# An antibody Fv and its interface with a UPF0102 protein

The starting design is an antibody Fv that sits across a helix and neighboring loops of its target, the UPF0102 protein HMPREF1141_3083 from Eubacteriales. Every complex here is a model, and every binding outcome is computed rather than measured.

Target: MDNHSGKTGETYVADLLEQRGCRILCRNYHSRFGEIDIIAQDGGYLVFVEVKTRGKRCFGVPQEAVTASKRRKLILTASQYLSEHDSGLQPRFDVAVVRTDEAEQVVLTEYFENAFDAEGCFA

Starting design: VH: QVQLQESGPGLVKPSQTLSLTCSFSGFSLDTDERGVGWIRQPSGKGLEWLAHIWFKGFEAYNPSLKSRLTISKDTSKNQVSLKITSVTAADTAVYFCAHIHIFSRSLDYWGQGTLVTVSS VL: DIQMTQSTSSLSASVGDRVTITCRASQSIYNSLNWYQQKPGKAVKLLIYYASKLQSGVPSRFSGSGSGTDYTLTISSLQQEDFATYFCQQGFNSPWTFGQGTKLEIK

Predicted structure:
Amino acid sequence: MDNHSGKTGETYVADLLEQRGCRILCRNYHSRFGEIDIIAQDGGYLVFVEVKTRGKRCFGVPQEAVTASKRRKLILTASQYLSEHDSGLQPRFDVAVVRTDEAEQVVLTEYFENAFDAEGCFA
Amino acid sequence: QVQLQESGPGLVKPSQTLSLTCSFSGFSLDTDERGVGWIRQPSGKGLEWLAHIWFKGFEAYNPSLKSRLTISKDTSKNQVSLKITSVTAADTAVYFCAHIHIFSRSLDYWGQGTLVTVSS
Amino acid sequence: DIQMTQSTSSLSASVGDRVTITCRASQSIYNSLNWYQQKPGKAVKLLIYYASKLQSGVPSRFSGSGSGTDYTLTISSLQQEDFATYFCQQGFNSPWTFGQGTKLEIK
Repeated sequence: MDNHSGKTGETYVADLLEQRGCRILCRNYHSRFGEIDIIAQDGGYLVFVEVKTRGKRCFGVPQEAVTASKRRKLILTASQYLSEHDSGLQPRFDVAVVRTDEAEQVVLTEYFENAFDAEGCFA
Repeated sequence: QVQLQESGPGLVKPSQTLSLTCSFSGFSLDTDERGVGWIRQPSGKGLEWLAHIWFKGFEAYNPSLKSRLTISKDTSKNQVSLKITSVTAADTAVYFCAHIHIFSRSLDYWGQGTLVTVSS
Repeated sequence: DIQMTQSTSSLSASVGDRVTITCRASQSIYNSLNWYQQKPGKAVKLLIYYASKLQSGVPSRFSGSGSGTDYTLTISSLQQEDFATYFCQQGFNSPWTFGQGTKLEIK
């Protein structure tokens, strides 16, 4: 049931990023470690966006949307993208949290810009 | 902690193949998200990027030299090699290898360099 | 290919001086600009990455600035050990390219 909400949420966030002047470079990028929902250029940044979709019954806004394990998987997947695309843009990890409201419309509940730093994982 | 050291033949005759080895420590070019690049500098001249190789094995080459360059890695020995075919006097230079952190995308640690002279 | 130009090839200064070295790219590089220091007989040293970020272990008298096509390296109070050749390098597009270098000499 909630697979449709997740994909709708990703499209909603991608559209919002374009409205804010970002260029979408890739969606649903896969590695053997995981997937990155949206990859975008935001000025001098190469932005890796994780979209977390809450179901219809989500009442809270999470303070931390991704676990340490998920962050590691995102970092590994982003590293693969960077190795393949030889980009000079500064990497940044963002997290978007969306949910379905009372009218069953997708809404952005929180957007965490620069939500975590890859450098600390590979000291 | 990160350390790199180049080794090479010192002297190479024109038309032959130049082989260089970068031995490194302080990271793994298999399990760590790193790269190793090669840069050269002719005497009294600027720096020229030649090639790099990433932990996943993806390679990039300077297009002006691409037909003559081969970069490879041996992750079990912590080594990266560069070969340059059909050398001329223009290939005389100090050759450096350098570590690249995938997220900073900069050459953040360099070896001391090794001089290669192409002469009859 | 993106051309990197350091218009000044050598520059004389005294200990204690504020020194500015400039670098121009042939197109916008979105702050993907690194600064390196080279001394004879020594390994090349990264000073600044992404135009303004100070590499770990580099003294705070070094700073970088700029955007678009125009970038600068500044040494706020020159020390004896700072006499060297300085290179900029763009990492925005392959091939990665360097400026020609600026040699900083004792006045």

Numbering runs sequentially along each chain. Binder residues are marked VH or VL, and all others belong to the target.

In CDR-H3, VH I102 rests on helix residues S79, L82 and S83, while VH F103 lies between the helix and strand residues P91 and F93. CDR-H2 lines the same helix, and VL covers G44 and the stretch from G88 to P91.

## The flanks of CDR-H3

Replacing H with K at position 101 of VH increases predicted affinity. The histidine only grazes F122, whereas the lysine forms a salt bridge with E119. That charge pair probably outweighs the contacts that other VH residues lose with F122. This variant becomes the working design.

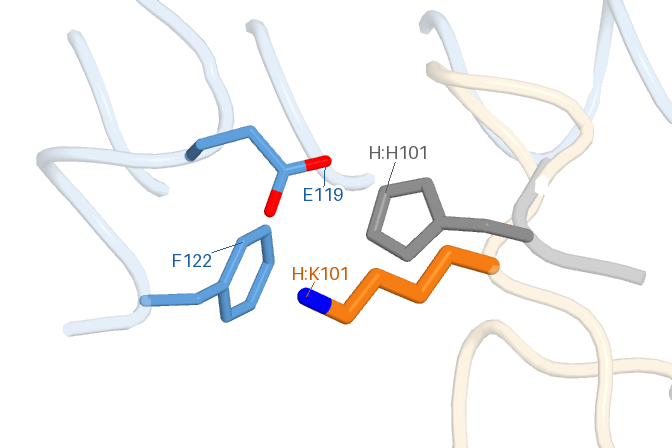
H to K at VH position 101 near target E119 and F122, with the old side chain gray, the new one orange and target residues blue. These views use one predicted model apiece and draw its polar contacts as dashes; the text counts only contacts that most of the models share.

With R to M at position 105 of VH, the variant is predicted to bind more weakly. Arginine hydrogen-bonds to the L89 backbone and rests against P91. Methionine lies against D86 and has no side-chain donor, a loss that new hydrogen bonds elsewhere apparently cannot repay.

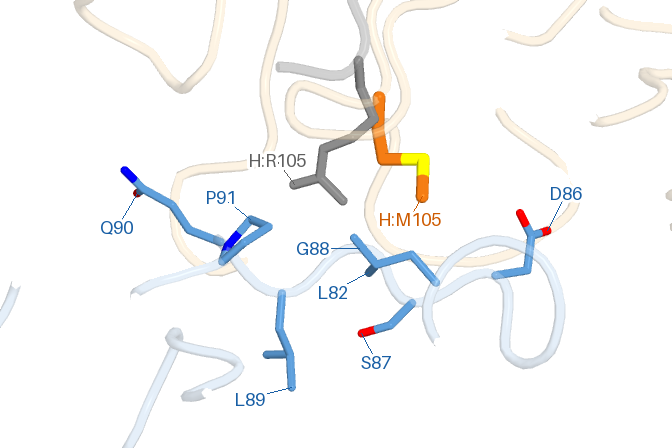
R to M at VH position 105, with target L82 and D86 through P91.

## The VL contacts around G44

F to N at position 92 of VL, in CDR-L3, is computed to be unfavorable. The ring covers G44, G88 and L89, while asparagine offers a hydrogen bond to the G88 backbone. Covering these loops seems to be worth more than that polar contact.

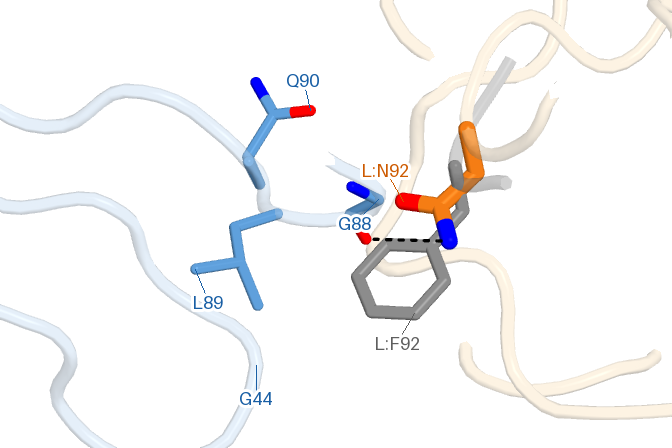
F to N at VL position 92, with target G44, G88, L89 and Q90.

Y to N at position 30 of VL, in CDR-L1, decreases predicted affinity sharply. Tyrosine lies across G44, Y45 and Q90, but the shorter asparagine hardly reaches G44 and Q90, probably leaving this patch poorly covered.

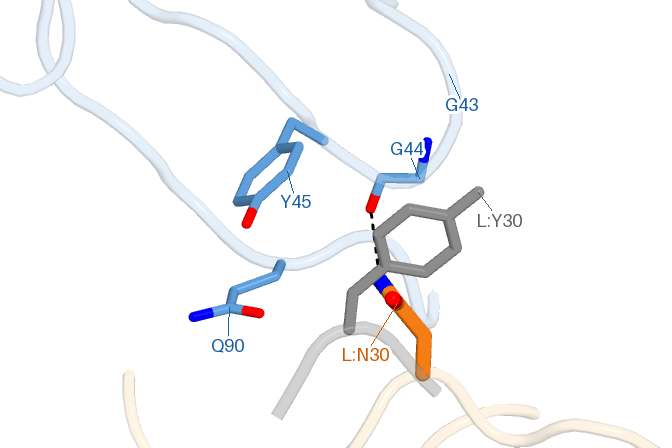
Y to N at VL position 30, with target G43, G44, Y45 and Q90.

## The helix and the loop that follows it

The variant with I to Y at position 102 of VH is expected to be a much weaker binder. Isoleucine fits against S79, L82 and S83. The tyrosine variant cannot be placed reliably, so crowding by the larger ring is only a possible explanation.

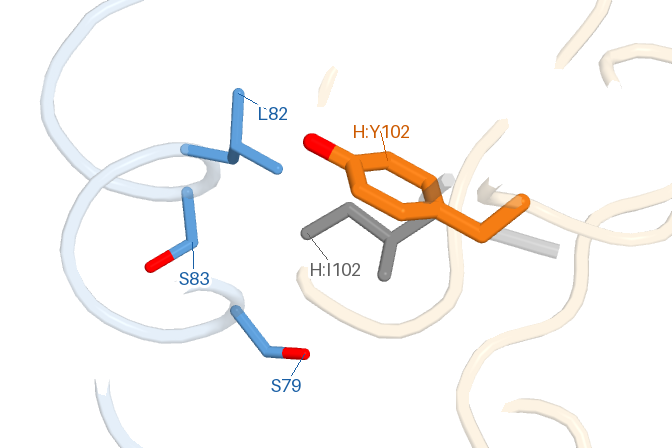
I to Y at VH position 102, with target S79, L82 and S83.

W to L at position 54 of VH, in CDR-H2, is computed to be strongly unfavorable. Both side chains touch S83, but with leucine present, VH I102 loses contact with S79 and S83. The broad indole may help seat the neighboring loop on the helix.

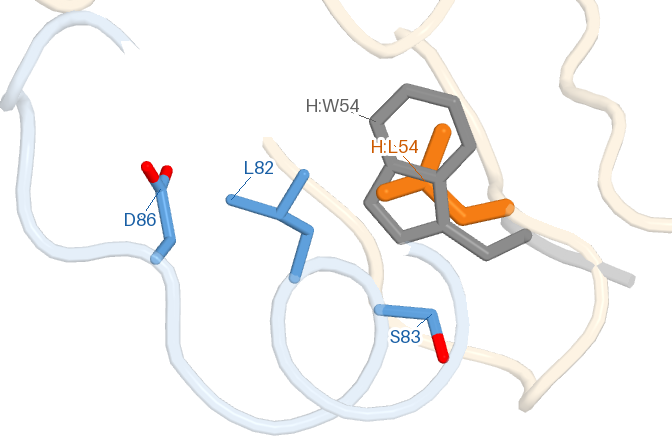
W to L at VH position 54, with target L82, S83 and D86.

F to I at position 92 of VL leaves predicted affinity about the same. Isoleucine retains G88 and L89 and trades G44 for Q90. Taken with the asparagine result, this suggests that nonpolar bulk matters more here than aromaticity. The working design keeps phenylalanine.

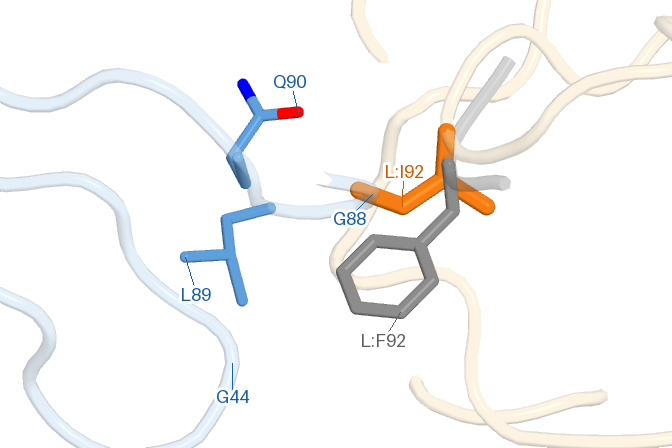
F to I at VL position 92, with target G44, G88, L89 and Q90.

With I to Q at position 102 of VH, the Fv is predicted to bind far more weakly. No dependable model of the complex emerges. A flexible, polar glutamine is plausibly a poor substitute for isoleucine against L82 and the adjacent serines.

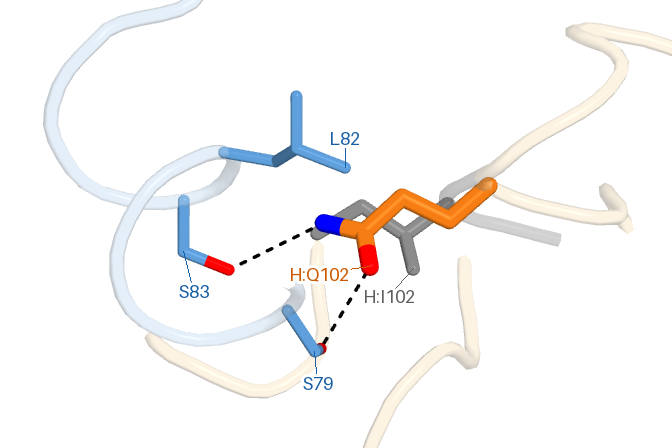
I to Q at VH position 102, with target S79, L82 and S83.

H to Y at position 52 of VH, in CDR-H2, decreases predicted affinity. The histidine has no stable target contact in the working design, and tyrosine merely brushes D86, while VH F58 moves from E84 to D86. These small changes do not clearly explain the loss.

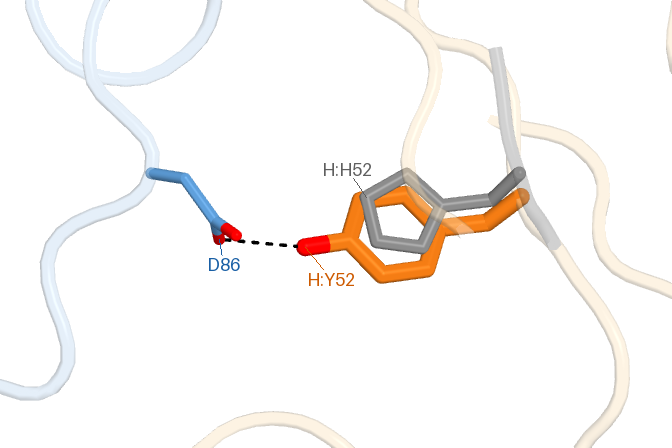
H to Y at VH position 52, with target D86.

I to F at position 102 of VH is computed to be highly unfavorable, and the variant's placement is uncertain. Because phenylalanine is also nonpolar, hydrophobicity alone seems insufficient. The surface at S79, L82 and S83 probably suits isoleucine's compact, branched shape.

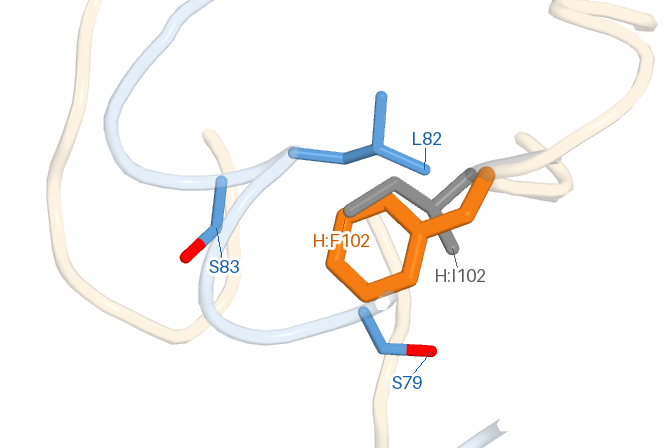
I to F at VH position 102, with target S79, L82 and S83.

## CDR-H3 near A118 and E119

K to N at position 101 of VH is expected to give a weaker binder. The salt bridge to E119 disappears, and the short, neutral asparagine finds no lasting partner. VH E33 and VH F103 regain contact with F122, which apparently does not make up for the missing charge.

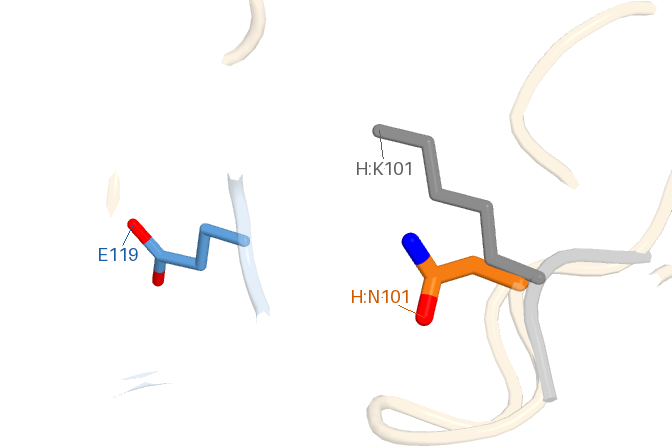
K to N at VH position 101, with target E119.

After F to V at position 103 of VH, predicted affinity decreases steeply. The ring occupies a largely hydrophobic pocket formed by I75, A78, S79, L82, P91, F93 and A118. Valine is presumably too small to fill it, although the variant yields no trustworthy arrangement to confirm this.

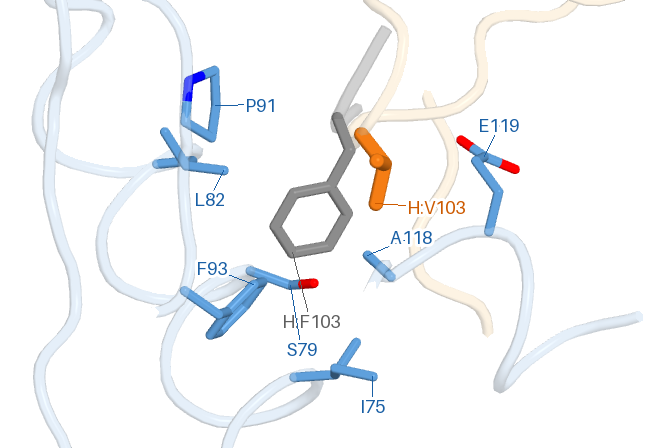
F to V at VH position 103, overlaid on the earlier design's pose, with target I75, L82, P91, F93 and A118.

## The rim of the interface

The variant with K to S at position 56 of VH, in CDR-H2, is predicted to bind more tightly. Lysine only skims Q80 and S83, whereas serine hydrogen-bonds to S83. Removing the positive charge may also help, since the lysine lies near R32 in the starting model. The working design now carries VH S56 and VH K101.

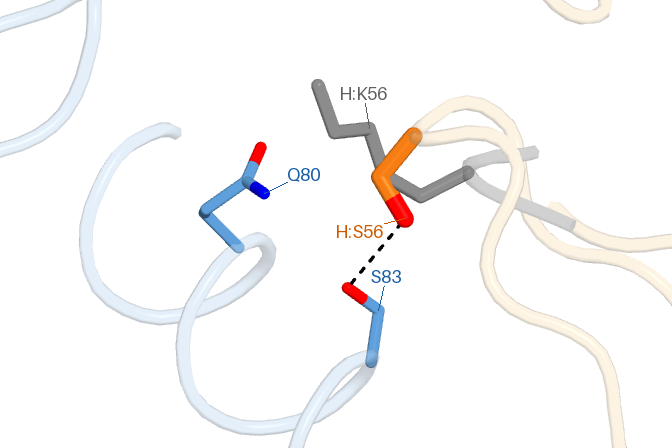
K to S at VH position 56, with target Q80 and S83.

K to R at position 101 of VH is computed to be roughly neutral. In the current model, lysine hydrogen-bonds to the backbones of G120 and A123. Arginine instead pairs with E119 and leans on F122. Either long, positive side chain seems to suit this region, and lysine stays.

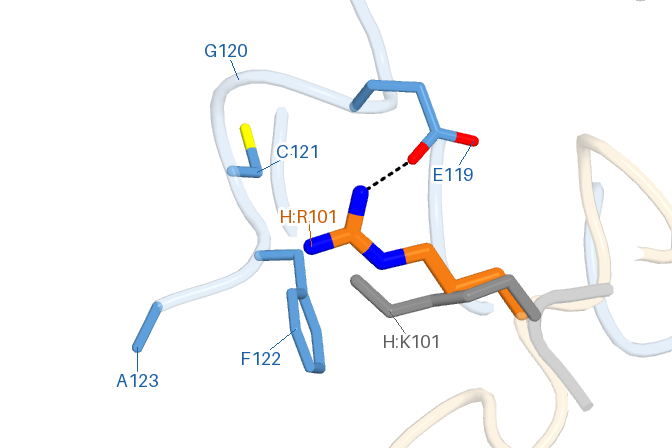
K to R at VH position 101, with target E119 through A123.

D to Y at position 32 of VH, in CDR-H1, is expected to make a stronger binder. Aspartate has no consistent contact, while tyrosine lies against F33 and L76 and hydrogen-bonds to Q80. The binder also shifts, bringing VH F55 onto Q80 and S83, so the gain may reflect both new hydrophobic contact and altered seating. The replacement joins the working design.

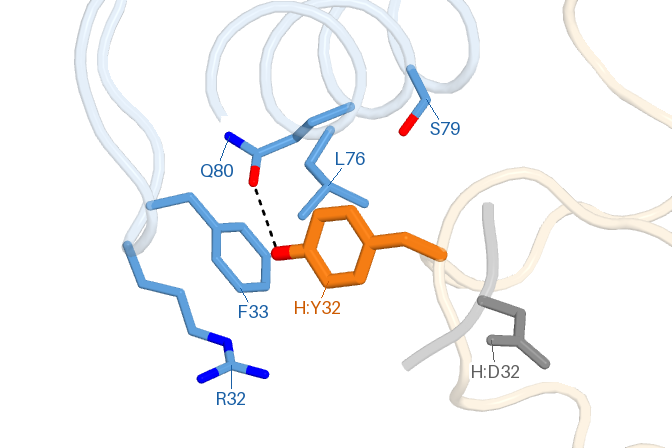
D to Y at VH position 32, with target R32, F33, L76, S79 and Q80.

Y to K at position 49 of VL, in the framework, decreases predicted affinity. A hydrogen bond to E119 becomes a salt bridge, but VH Y32 and VH F55 lose Q80, and VL Y30 loses Y45. The new charge pair may come at the expense of fit elsewhere, and tyrosine is retained.

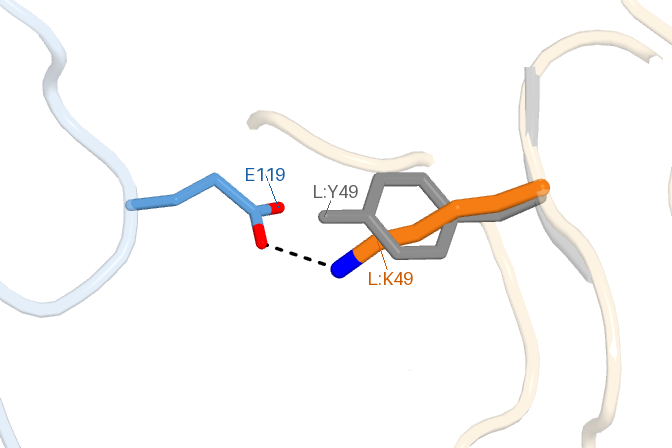
Y to K at VL position 49, with the old binder overlaid on the new pose beside target E119.

## What the target asks of a binder

The best design overall combines three VH replacements: D to Y at position 32, K to S at position 56 and H to K at position 101. It is predicted to bind far more tightly than the start, and its interface is modeled with confidence.

Final design: VH: QVQLQESGPGLVKPSQTLSLTCSFSGFSLDTYERGVGWIRQPSGKGLEWLAHIWFSGFEAYNPSLKSRLTISKDTSKNQVSLKITSVTAADTAVYFCAHIKIFSRSLDYWGQGTLVTVSS VL: DIQMTQSTSSLSASVGDRVTITCRASQSIYNSLNWYQQKPGKAVKLLIYYASKLQSGVPSRFSGSGSGTDYTLTISSLQQEDFATYFCQQGFNSPWTFGQGTKLEIK

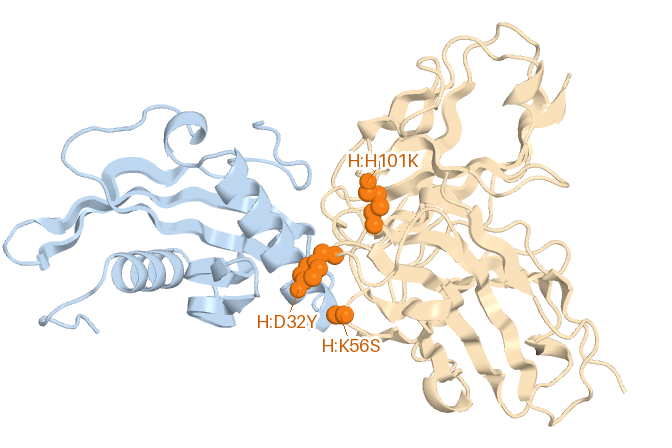
The whole final complex, with the target pale blue, the binder pale orange and side chains that differ from the start as orange spheres.

The predictions favor a closely fitted hydrophobic center, with a large ring at VH 103 in the pocket between helix and strand, a compact isoleucine at VH 102 and a broad tryptophan at VH 54. Over the patch around G44 and L89, they favor tyrosine at VL 30 and a nonpolar side chain, phenylalanine or isoleucine, at VL 92.

Around that center, they prefer lysine or arginine at VH 101 near E119, arginine at VH 105 to bond with the loop backbone, a small hydroxyl side chain at VH 56 beside S83, and tyrosine at VH 32 to reach F33, L76 and Q80.

They argue against shrinking the aromatics at VH 54, VH 103 and VL 30, placing a ring or glutamine at VH 102, or putting tyrosine at VH 52. They also caution against giving up packing for an added polar contact, as with asparagine at VL 92 or lysine at VL 49.